# Fitting a nanobody to a UPF0398 protein

How does one binder satisfy a surface that mixes exposed aromatic rings, charged side chains and open stretches of backbone? Rings favor nonpolar company, while charges and backbone groups need polar partners to replace the water they lose. That is the problem posed by this site on the UPF0398 protein FD06_GL000141 from Lactobacillaceae. Every structure and outcome here comes from a model's prediction, and none from an experiment.

The target: MNRIWITGYRNYELGIFKNDDAKVKIIKQIIKRKILEYVEDGLEWVISGGNLGVEQWASEVVCDLKNNYEDQMIKNAIILPFEDFGNAWKENNKENLFKLLNEADFHLSLSQDGYKSPIQFKNYQKFMLKHTDKALLIYDSEHLGKSQYDLNKIIEYNKQNPSYDYEIIDFYELQELANEIQYKEY

The starting nanobody: QVQLVESGGGLVQAGGSLRLSCAASRRSSSIIIMAWFRQAPGKEREFVAKIFWSILDTTYGDSVKGRFTISRDKGKNTVYLQMDSLKPEDTAVYYCAAVVLDEEDRYGDDGLYWGQGTQVTVSS

Predicted structure:
Amino acid sequence: MNRIWITGYRNYELGIFKNDDAKVKIIKQIIKRKILEYVEDGLEWVISGGNLGVEQWASEVVCDLKNNYEDQMIKNAIILPFEDFGNAWKENNKENLFKLLNEADFHLSLSQDGYKSPIQFKNYQKFMLKHTDKALLIYDSEHLGKSQYDLNKIIEYNKQNPSYDYEIIDFYELQELANEIQYKEY
Amino acid sequence: QVQLVESGGGLVQAGGSLRLSCAASRRSSSIIIMAWFRQAPGKEREFVAKIFWSILDTTYGDSVKGRFTISRDKGKNTVYLQMDSLKPEDTAVYYCAAVVLDEEDRYGDDGLYWGQGTQVTVSS
Repeated sequence: MNRIWITGYRNYELGIFKNDDAKVKIIKQIIKRKILEYVEDGLEWVISGGNLGVEQWASEVVCDLKNNYEDQMIKNAIILPFEDFGNAWKENNKENLFKLLNEADFHLSLSQDGYKSPIQFKNYQKFMLKHTDKALLIYDSEHLGKSQYDLNKIIEYNKQNPSYDYEIIDFYELQELANEIQYKEY
Repeated sequence: QVQLVESGGGLVQAGGSLRLSCAASRRSSSIIIMAWFRQAPGKEREFVAKIFWSILDTTYGDSVKGRFTISRDKGKNTVYLQMDSLKPEDTAVYYCAAVVLDEEDRYGDDGLYWGQGTQVTVSS
């Protein structure tokens, strides 16, 4: 079984505040390309968290693939660090998360309590590393964001488990895809 | 926690300039991004500009590119917005915002700290 953890920037870290922002399309397109590439290598599950941005966009890509290609067998799992994750968000963001959880093939809250401490996020990261074979990270280490914590754990885990692979899509790669798309549309 | 205080708003004629400032509290050592947003009456809050704190990488909203410049002074924990060639449609409350890298802020909220805002009015 091949399982991938997809994580990365929150939307606000990229200056994205509307769902129709062109950057969202670019990021979702590269996630889609990577998923299809990995499916040829035996990928069965895309596993992500519930955070706004890359984590939710990865879930959306899987849902779109399943809807548009009826013989696609790829599955989507959403793992939350605790039970009331997202409860403090604006109403439309809460509704979007609820929709994604309902559409997912599997979802799980690791802690049955609400938020209590940062240890719940550390336990989440341990779970994600233990239950996946590879990580895909939309992140650029020269542009610090919250996913730096995920990158640090992935690198540490890879050093102790060399068979655990990871891939990083940085701003250079995102810009290359953006240029390619603009050229093709003209 | 980070507290943000904007200043520099006011009334200006079309074609004029203003410079906004936003000072961050002394608990701002882990700031990674500073940004400006604006909200005109009856409209949604709009992204104006952002700057990565450590490397001076900047991004602008389409409506302000070429007219507005974001900058910062790390020694004063302050971000600035230089607004040139102002238009009546730039009239809004301008908000400073910050992203802070803090383990306790990994809670999964919208992740932004907000100032109280400063009014900018551009008369024709």

Numbering runs sequentially along each chain, with no antibody scheme. Substitutions are always in the binder, and each variant is compared with its parent, the best design so far.

## The binding loops around the site

Binder I32, in CDR1, rests against target L144 and G145. Can you tell me whether I32→W improves affinity? No, predicted affinity drops. The model cannot place this variant reliably, so there are no contacts to read, but an indole may be too bulky here.

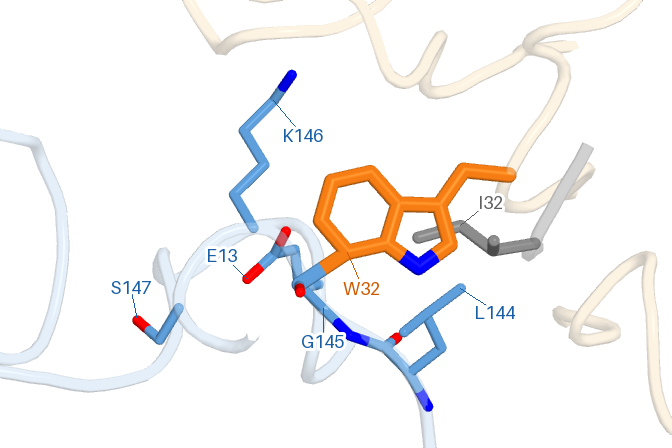
I32→W beside target E13, L144 and G145, with the old side chain gray, the new one orange and target residues blue. Dashes in these pictures mark polar contacts in a single prediction; the text goes by what most predictions agree on, which may be fewer bonds.

In CDR2, D57 lies against target H143 and hydrogen-bonds to it. Does the D57→E variant bind more tightly or more loosely? Neither; it is predicted to bind about as well, and the parent stays. E57 finds no lasting partner, while CDR3 picks up contacts with target R10, F85 and W89. The H143 bond may be dispensable, or its loss may be offset.

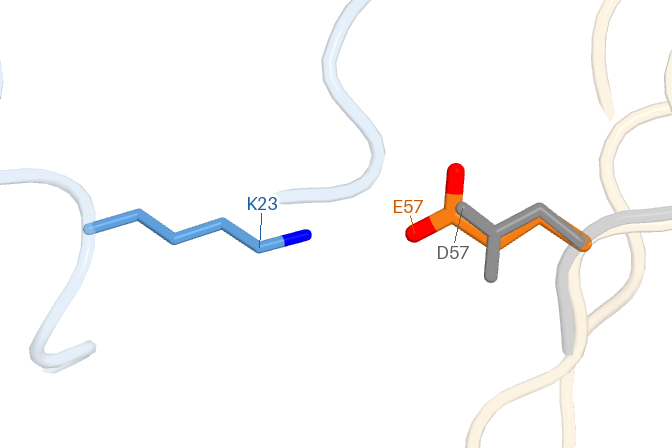
D57→E, shown with target K23.

Now pair D57→Y, at that same H143 contact, with V99→L in CDR3, where the valine meets target Y12. Should these go into affinity maturation? No; they seem to undermine predicted binding. No dependable pose emerges. Both side chains grow, so crowding is plausible, but we cannot blame either alone.

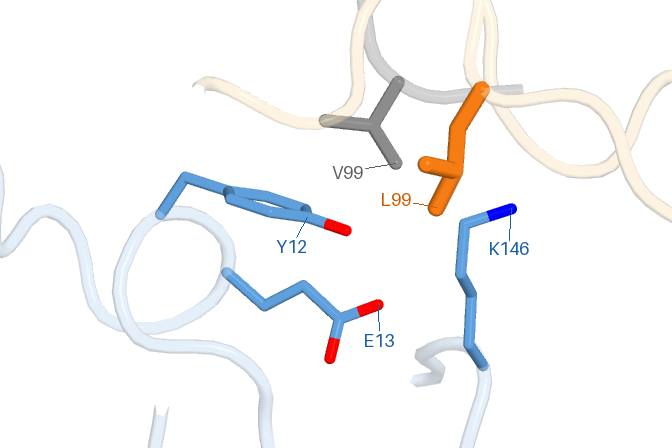
V99→L near target Y12, E13 and K146.

D110, in CDR3, only grazes target Y12 and W89. Does D110→W weaken binding? Yes, the model says it does, and it leaves the pose uncertain. Aromatic neighbors do not guarantee room for another ring, and the lost carboxylate may have suited nearby target K90.

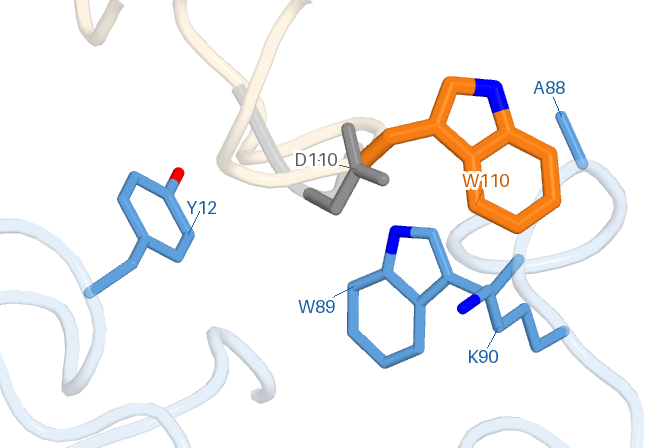
D110→W among target Y12, W89 and K90.

## Beside the target's L144

S30, in CDR1, has no regular contact with the target. Does S30→V improve affinity? Yes, predicted affinity improves, and this variant becomes the parent. V30 brushes target L144. Elsewhere, binder K50 gains a hydrogen bond to the backbone of target G15, and binder I55 leaves target H143. So light a touch explains little, and the valine may act partly through loop shape.

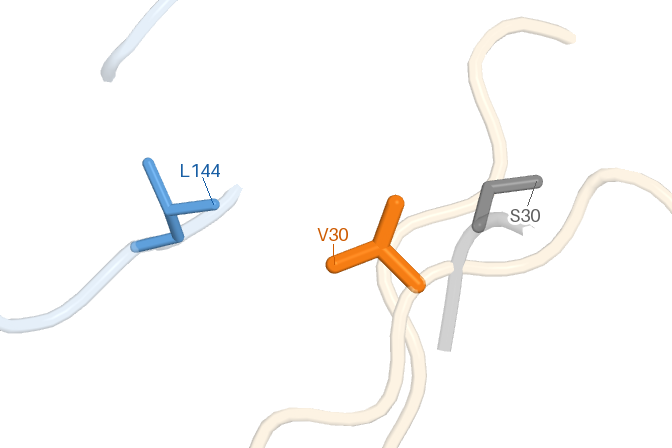
S30→V beside target L144.

Next come I33→L in CDR1 and L101→M in CDR3. I33 sits against target E13, and L101 against target K146 and Y149. Is binding tighter or looser? Tighter, by prediction, and both are carried forward.

L33 makes only glancing contacts, but M101 lies along target L144, G145, K146 and Y149. Binder D109 also gains hydrogen bonds to target Y12, while binder D110 loses a salt bridge to target K90. A flexible, unbranched methionine plausibly follows this surface well, though the two substitutions share the credit.

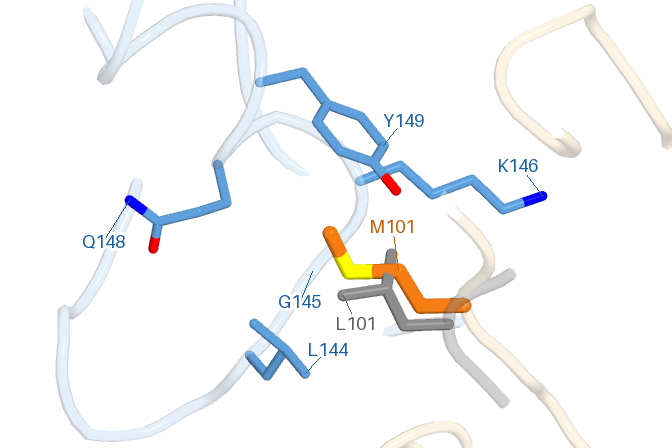
L101→M along target L144, G145, K146, Q148 and Y149.

## CDR3 and the loop around W89 and K90

Binder R106 leans on target Y149. Binder D110 now meets target L52 and W89 and hydrogen-bonds to N93 and the K90 backbone. Should R106→E and D110→E go forward? They are optional; predicted binding seems unaffected, and we keep the parent. E110 preserves both hydrogen bonds, and E106 settles against target F121. Since even charge reversal is tolerated, the arginine's charge is probably not essential.

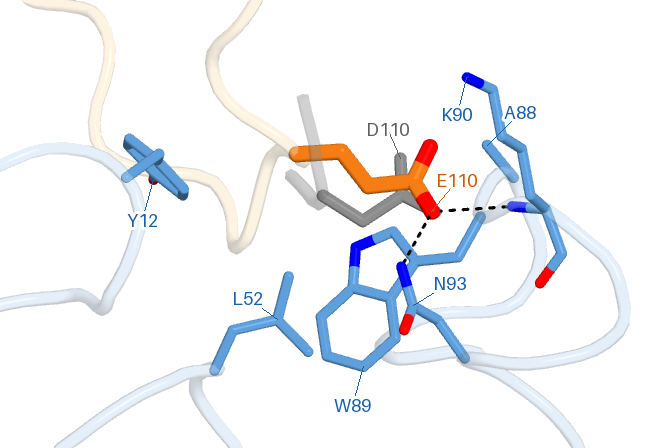
D110→E among target L52, W89, K90 and N93.

Consider F52→Y in CDR2 with M101→I, D102→Y and G111→Y in CDR3. Binder F52 contacts target L14 and H143, and M101 covers the target's L144 to K146 stretch and Y149. D102 and G111 skim target Y149 and Y12, respectively. Does this set weaken binding? Yes, predicted binding falls sharply, and no trustworthy pose remains. Added bulk, branching at 101 or the loss of a flexible glycine could each contribute.

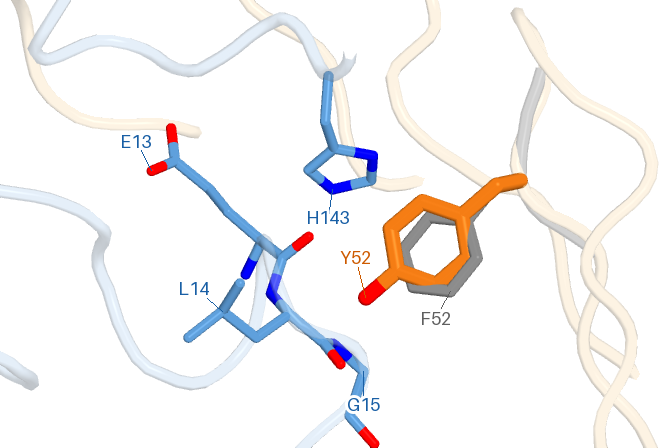
F52→Y near target E13, L14, G15 and H143.

Binder D109 hydrogen-bonds to target Y12, through its backbone as well as its side chain, and forms a salt bridge with target K146. Does D109→E improve affinity? No, predicted affinity is steady, and the parent stands. Yet E109 holds no persistent contact. Perhaps those polar interactions barely repay the cost of shedding water.

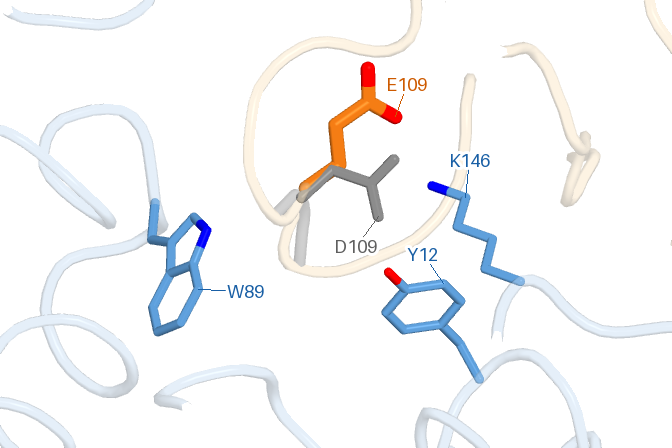
D109→E near target Y12, W89 and K146.

Now combine D109→E with V100→F, R106→Y and G108→V. Besides D109's polar contacts, the parent has V100 grazing target K146, R106 on target Y149, and the G108 backbone bonded to target W89. Will this variant bind more tightly or more loosely? Far more tightly, the model predicts, and it becomes the parent.

Y106 nestles among target F82, Y115 and F121, and E109 lies against target K90. F100 and V108 touch the target only lightly. The backbones of binder M101 and E103 gain hydrogen bonds to target K146, while binder Y107 leaves target F121. A ring in an aromatic cluster is an appealing explanation, but R106→Y is never tested alone. We know only that D109→E did little by itself.

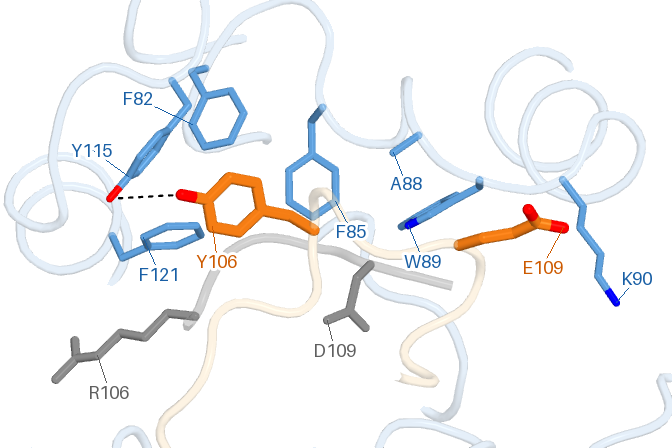
R106→Y and D109→E with target F82, W89, K90, Y115 and F121.

In this parent, D110 forms a salt bridge with target K90 and hydrogen-bonds to its backbone and to N93. Its neighbor G111 just reaches target Y12. Should D110→T and G111→D join the design? No; they seem to undermine predicted binding badly. The pose shifts, D111 meets target Y12, and T110 keeps none of the aspartate's bonds. Binder M101 and E103 lose their bonds to target K146 too. An acid one position along apparently cannot do the same job, although losing the glycine may also matter.

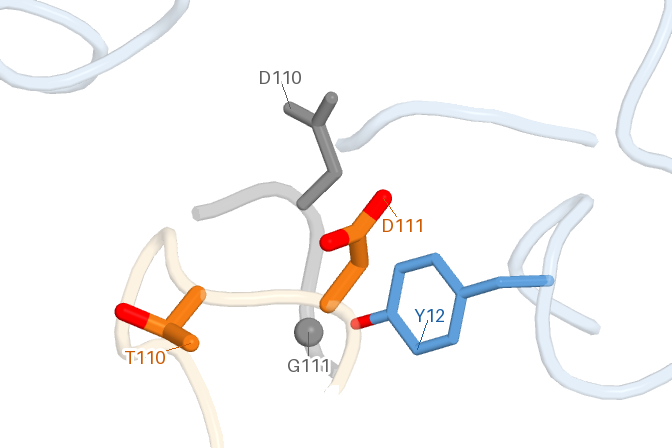
D110→T and G111→D near target Y12.

## CDR3 at the target's K146 and Y149

Binder V99 packs against target Y12 and E13, and the E103 backbone bonds to target K146. Do V99→A and E103→W weaken binding? Yes, and the predicted loss is large. W103 spreads over target P118, F121, Q125 and Y149, but its backbone bond is gone, and A99 no longer reaches E13. Binder I32, K50 and F52 also lose contacts. The new packing may come at the price of seating the rest less well.

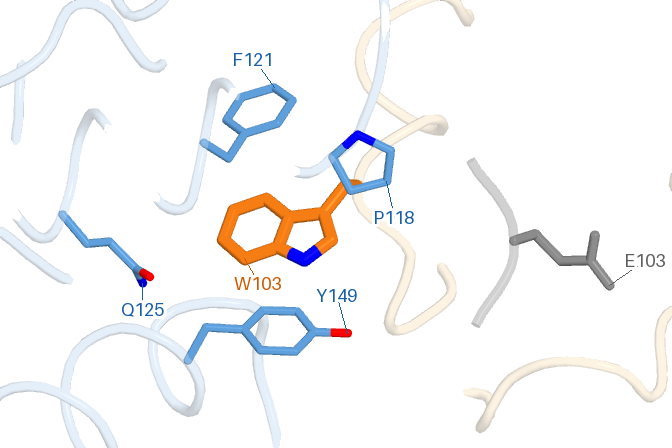
E103→W beside target P118, F121, Q125 and Y149.

What if only that K146-bonded glutamate changes: does E103→Y improve affinity? No, predicted affinity drops. Y103 reaches target P118 and Y149, but neither it nor binder M101 now bonds to target K146, and binder D105 loses its hydrogen bond to target Y12. Both rings tried here seem to draw CDR3 away from its polar anchors.

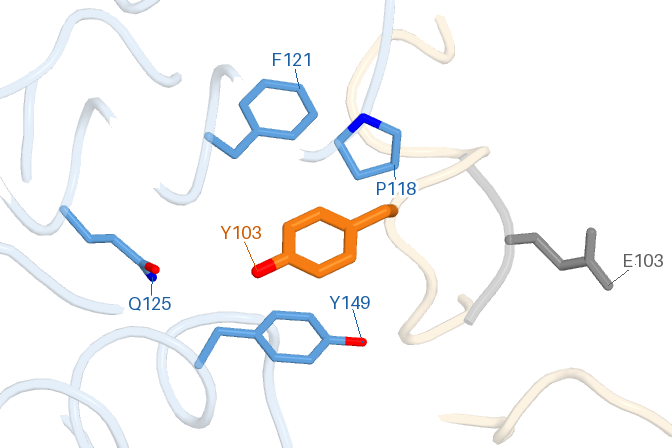
E103→Y beside target P118, F121, Q125 and Y149.

## CDR3 and the neighboring loops

Take I32→S, Y106→L, V108→G and D110→E together. I32 touches target E13, L144 and G145, and Y106 fills the aromatic cluster. V108 skims target A88 and W89, and D110 bonds to target K90 and N93. Tighter or looser? Looser, according to the model.

S32 trades packing for a hydrogen bond to the target L144 backbone, L106 retains only target F121, and G108 grazes target W89. E110 touches K90 without bonding. Reduced packing is a plausible cause, and since glutamate at 110 was tolerated earlier, we should not single it out.

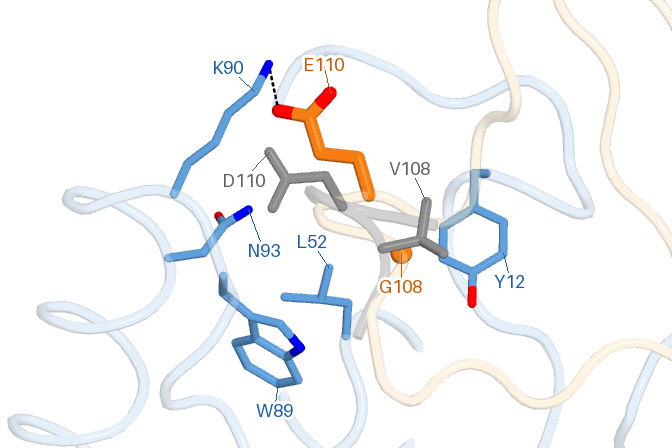
D110→E and V108→G near target Y12, W89, K90 and N93.

Binder Y107 rests on target Y115. Should Y107→G go into the next round? No; it seems to undermine predicted binding. G107 gains a backbone hydrogen bond to target W89, but binder M101 and E103 lose their K146 bonds, and binder D105 loses its bond to target Y12. Having no side chain here may let the loop rearrange.

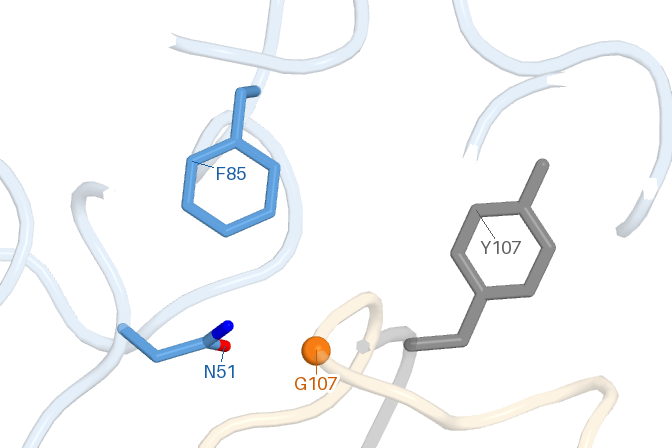
Y107→G near target N51 and F85.

Now try F52→M and S54→D in CDR2 with D105→E and L112→D in CDR3. F52 lies on target L14, and S54 brushes target E142 to L144. D105 bonds to target Y12 and touches K146, while L112 covers target F17. Does this combination weaken binding? Yes, severely in the prediction, with no reliable pose. One new acid faces a phenyl ring and another sits near a glutamate. Either could be costly, but the four effects cannot be separated.

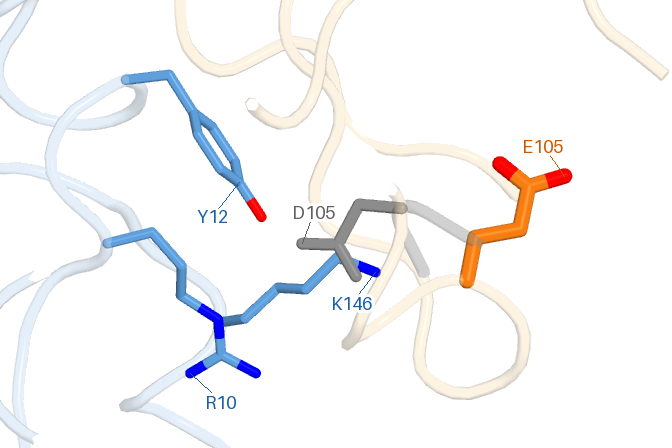
D105→E near target R10, Y12 and K146.

Binder E104 has no consistent target partner, and Y107 still rests on target Y115. Do E104→P and Y107→M improve affinity? Yes, predicted affinity improves, and both are kept. P104 remains out of contact, and M107 merely grazes target A88. Binder E109 gains a backbone-to-backbone hydrogen bond with target K90, while binder D110 loses its bond to target N93. These contacts hardly explain the gain. Proline may steady the loop, and methionine may supply bulk that glycine lacked.

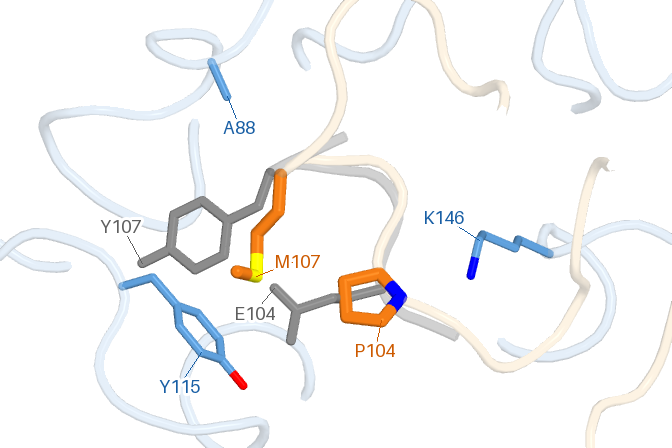
Y107→M and E104→P with target A88, Y115 and K146.

## What this target wants

That last variant is the best overall, with a confidently modelled interface and far better predicted binding than the start. It carries S30→V, I33→L, V100→F, L101→M, E104→P, R106→Y, Y107→M, G108→V and D109→E.

Its sequence: QVQLVESGGGLVQAGGSLRLSCAASRRSSVIILMAWFRQAPGKEREFVAKIFWSILDTTYGDSVKGRFTISRDKGKNTVYLQMDSLKPEDTAVYYCAAVFMDEPDYMVEDGLYWGQGTQVTVSS

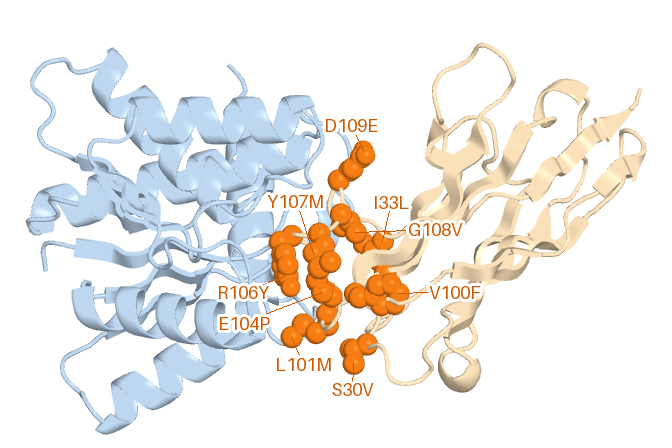
The final complex, with the target pale blue, the binder pale orange and side chains that differ from the start as orange spheres.

The predictions favor an interface led by CDR3. Methionine at 101 follows the target surface from L144 to Y149, and tyrosine at 106 joins target F82, Y115 and F121. Polar anchors surround this packing. The backbones of 101 and 103 bond to target K146, aspartate at 105 pairs with target R10 and Y12, and acids at 109 and 110 engage target K90.

Around these, the favored design keeps moderate nonpolar side chains, with I32 on target L144 and V99 on target Y12 and E13. Binder F52 covers target L14, while L112 and the framework's F37 and F47 surround target F17. Binder K50 and S54 bond to the target backbone. Valine at 30 helps despite little contact, as does the pairing of proline at 104 with methionine at 107.

The predictions disfavor tryptophan at 32 or 110, aromatic rings at 103 and glycine at 107. Above all, they warn against gaining new contacts at the expense of the backbone bonds to target K146.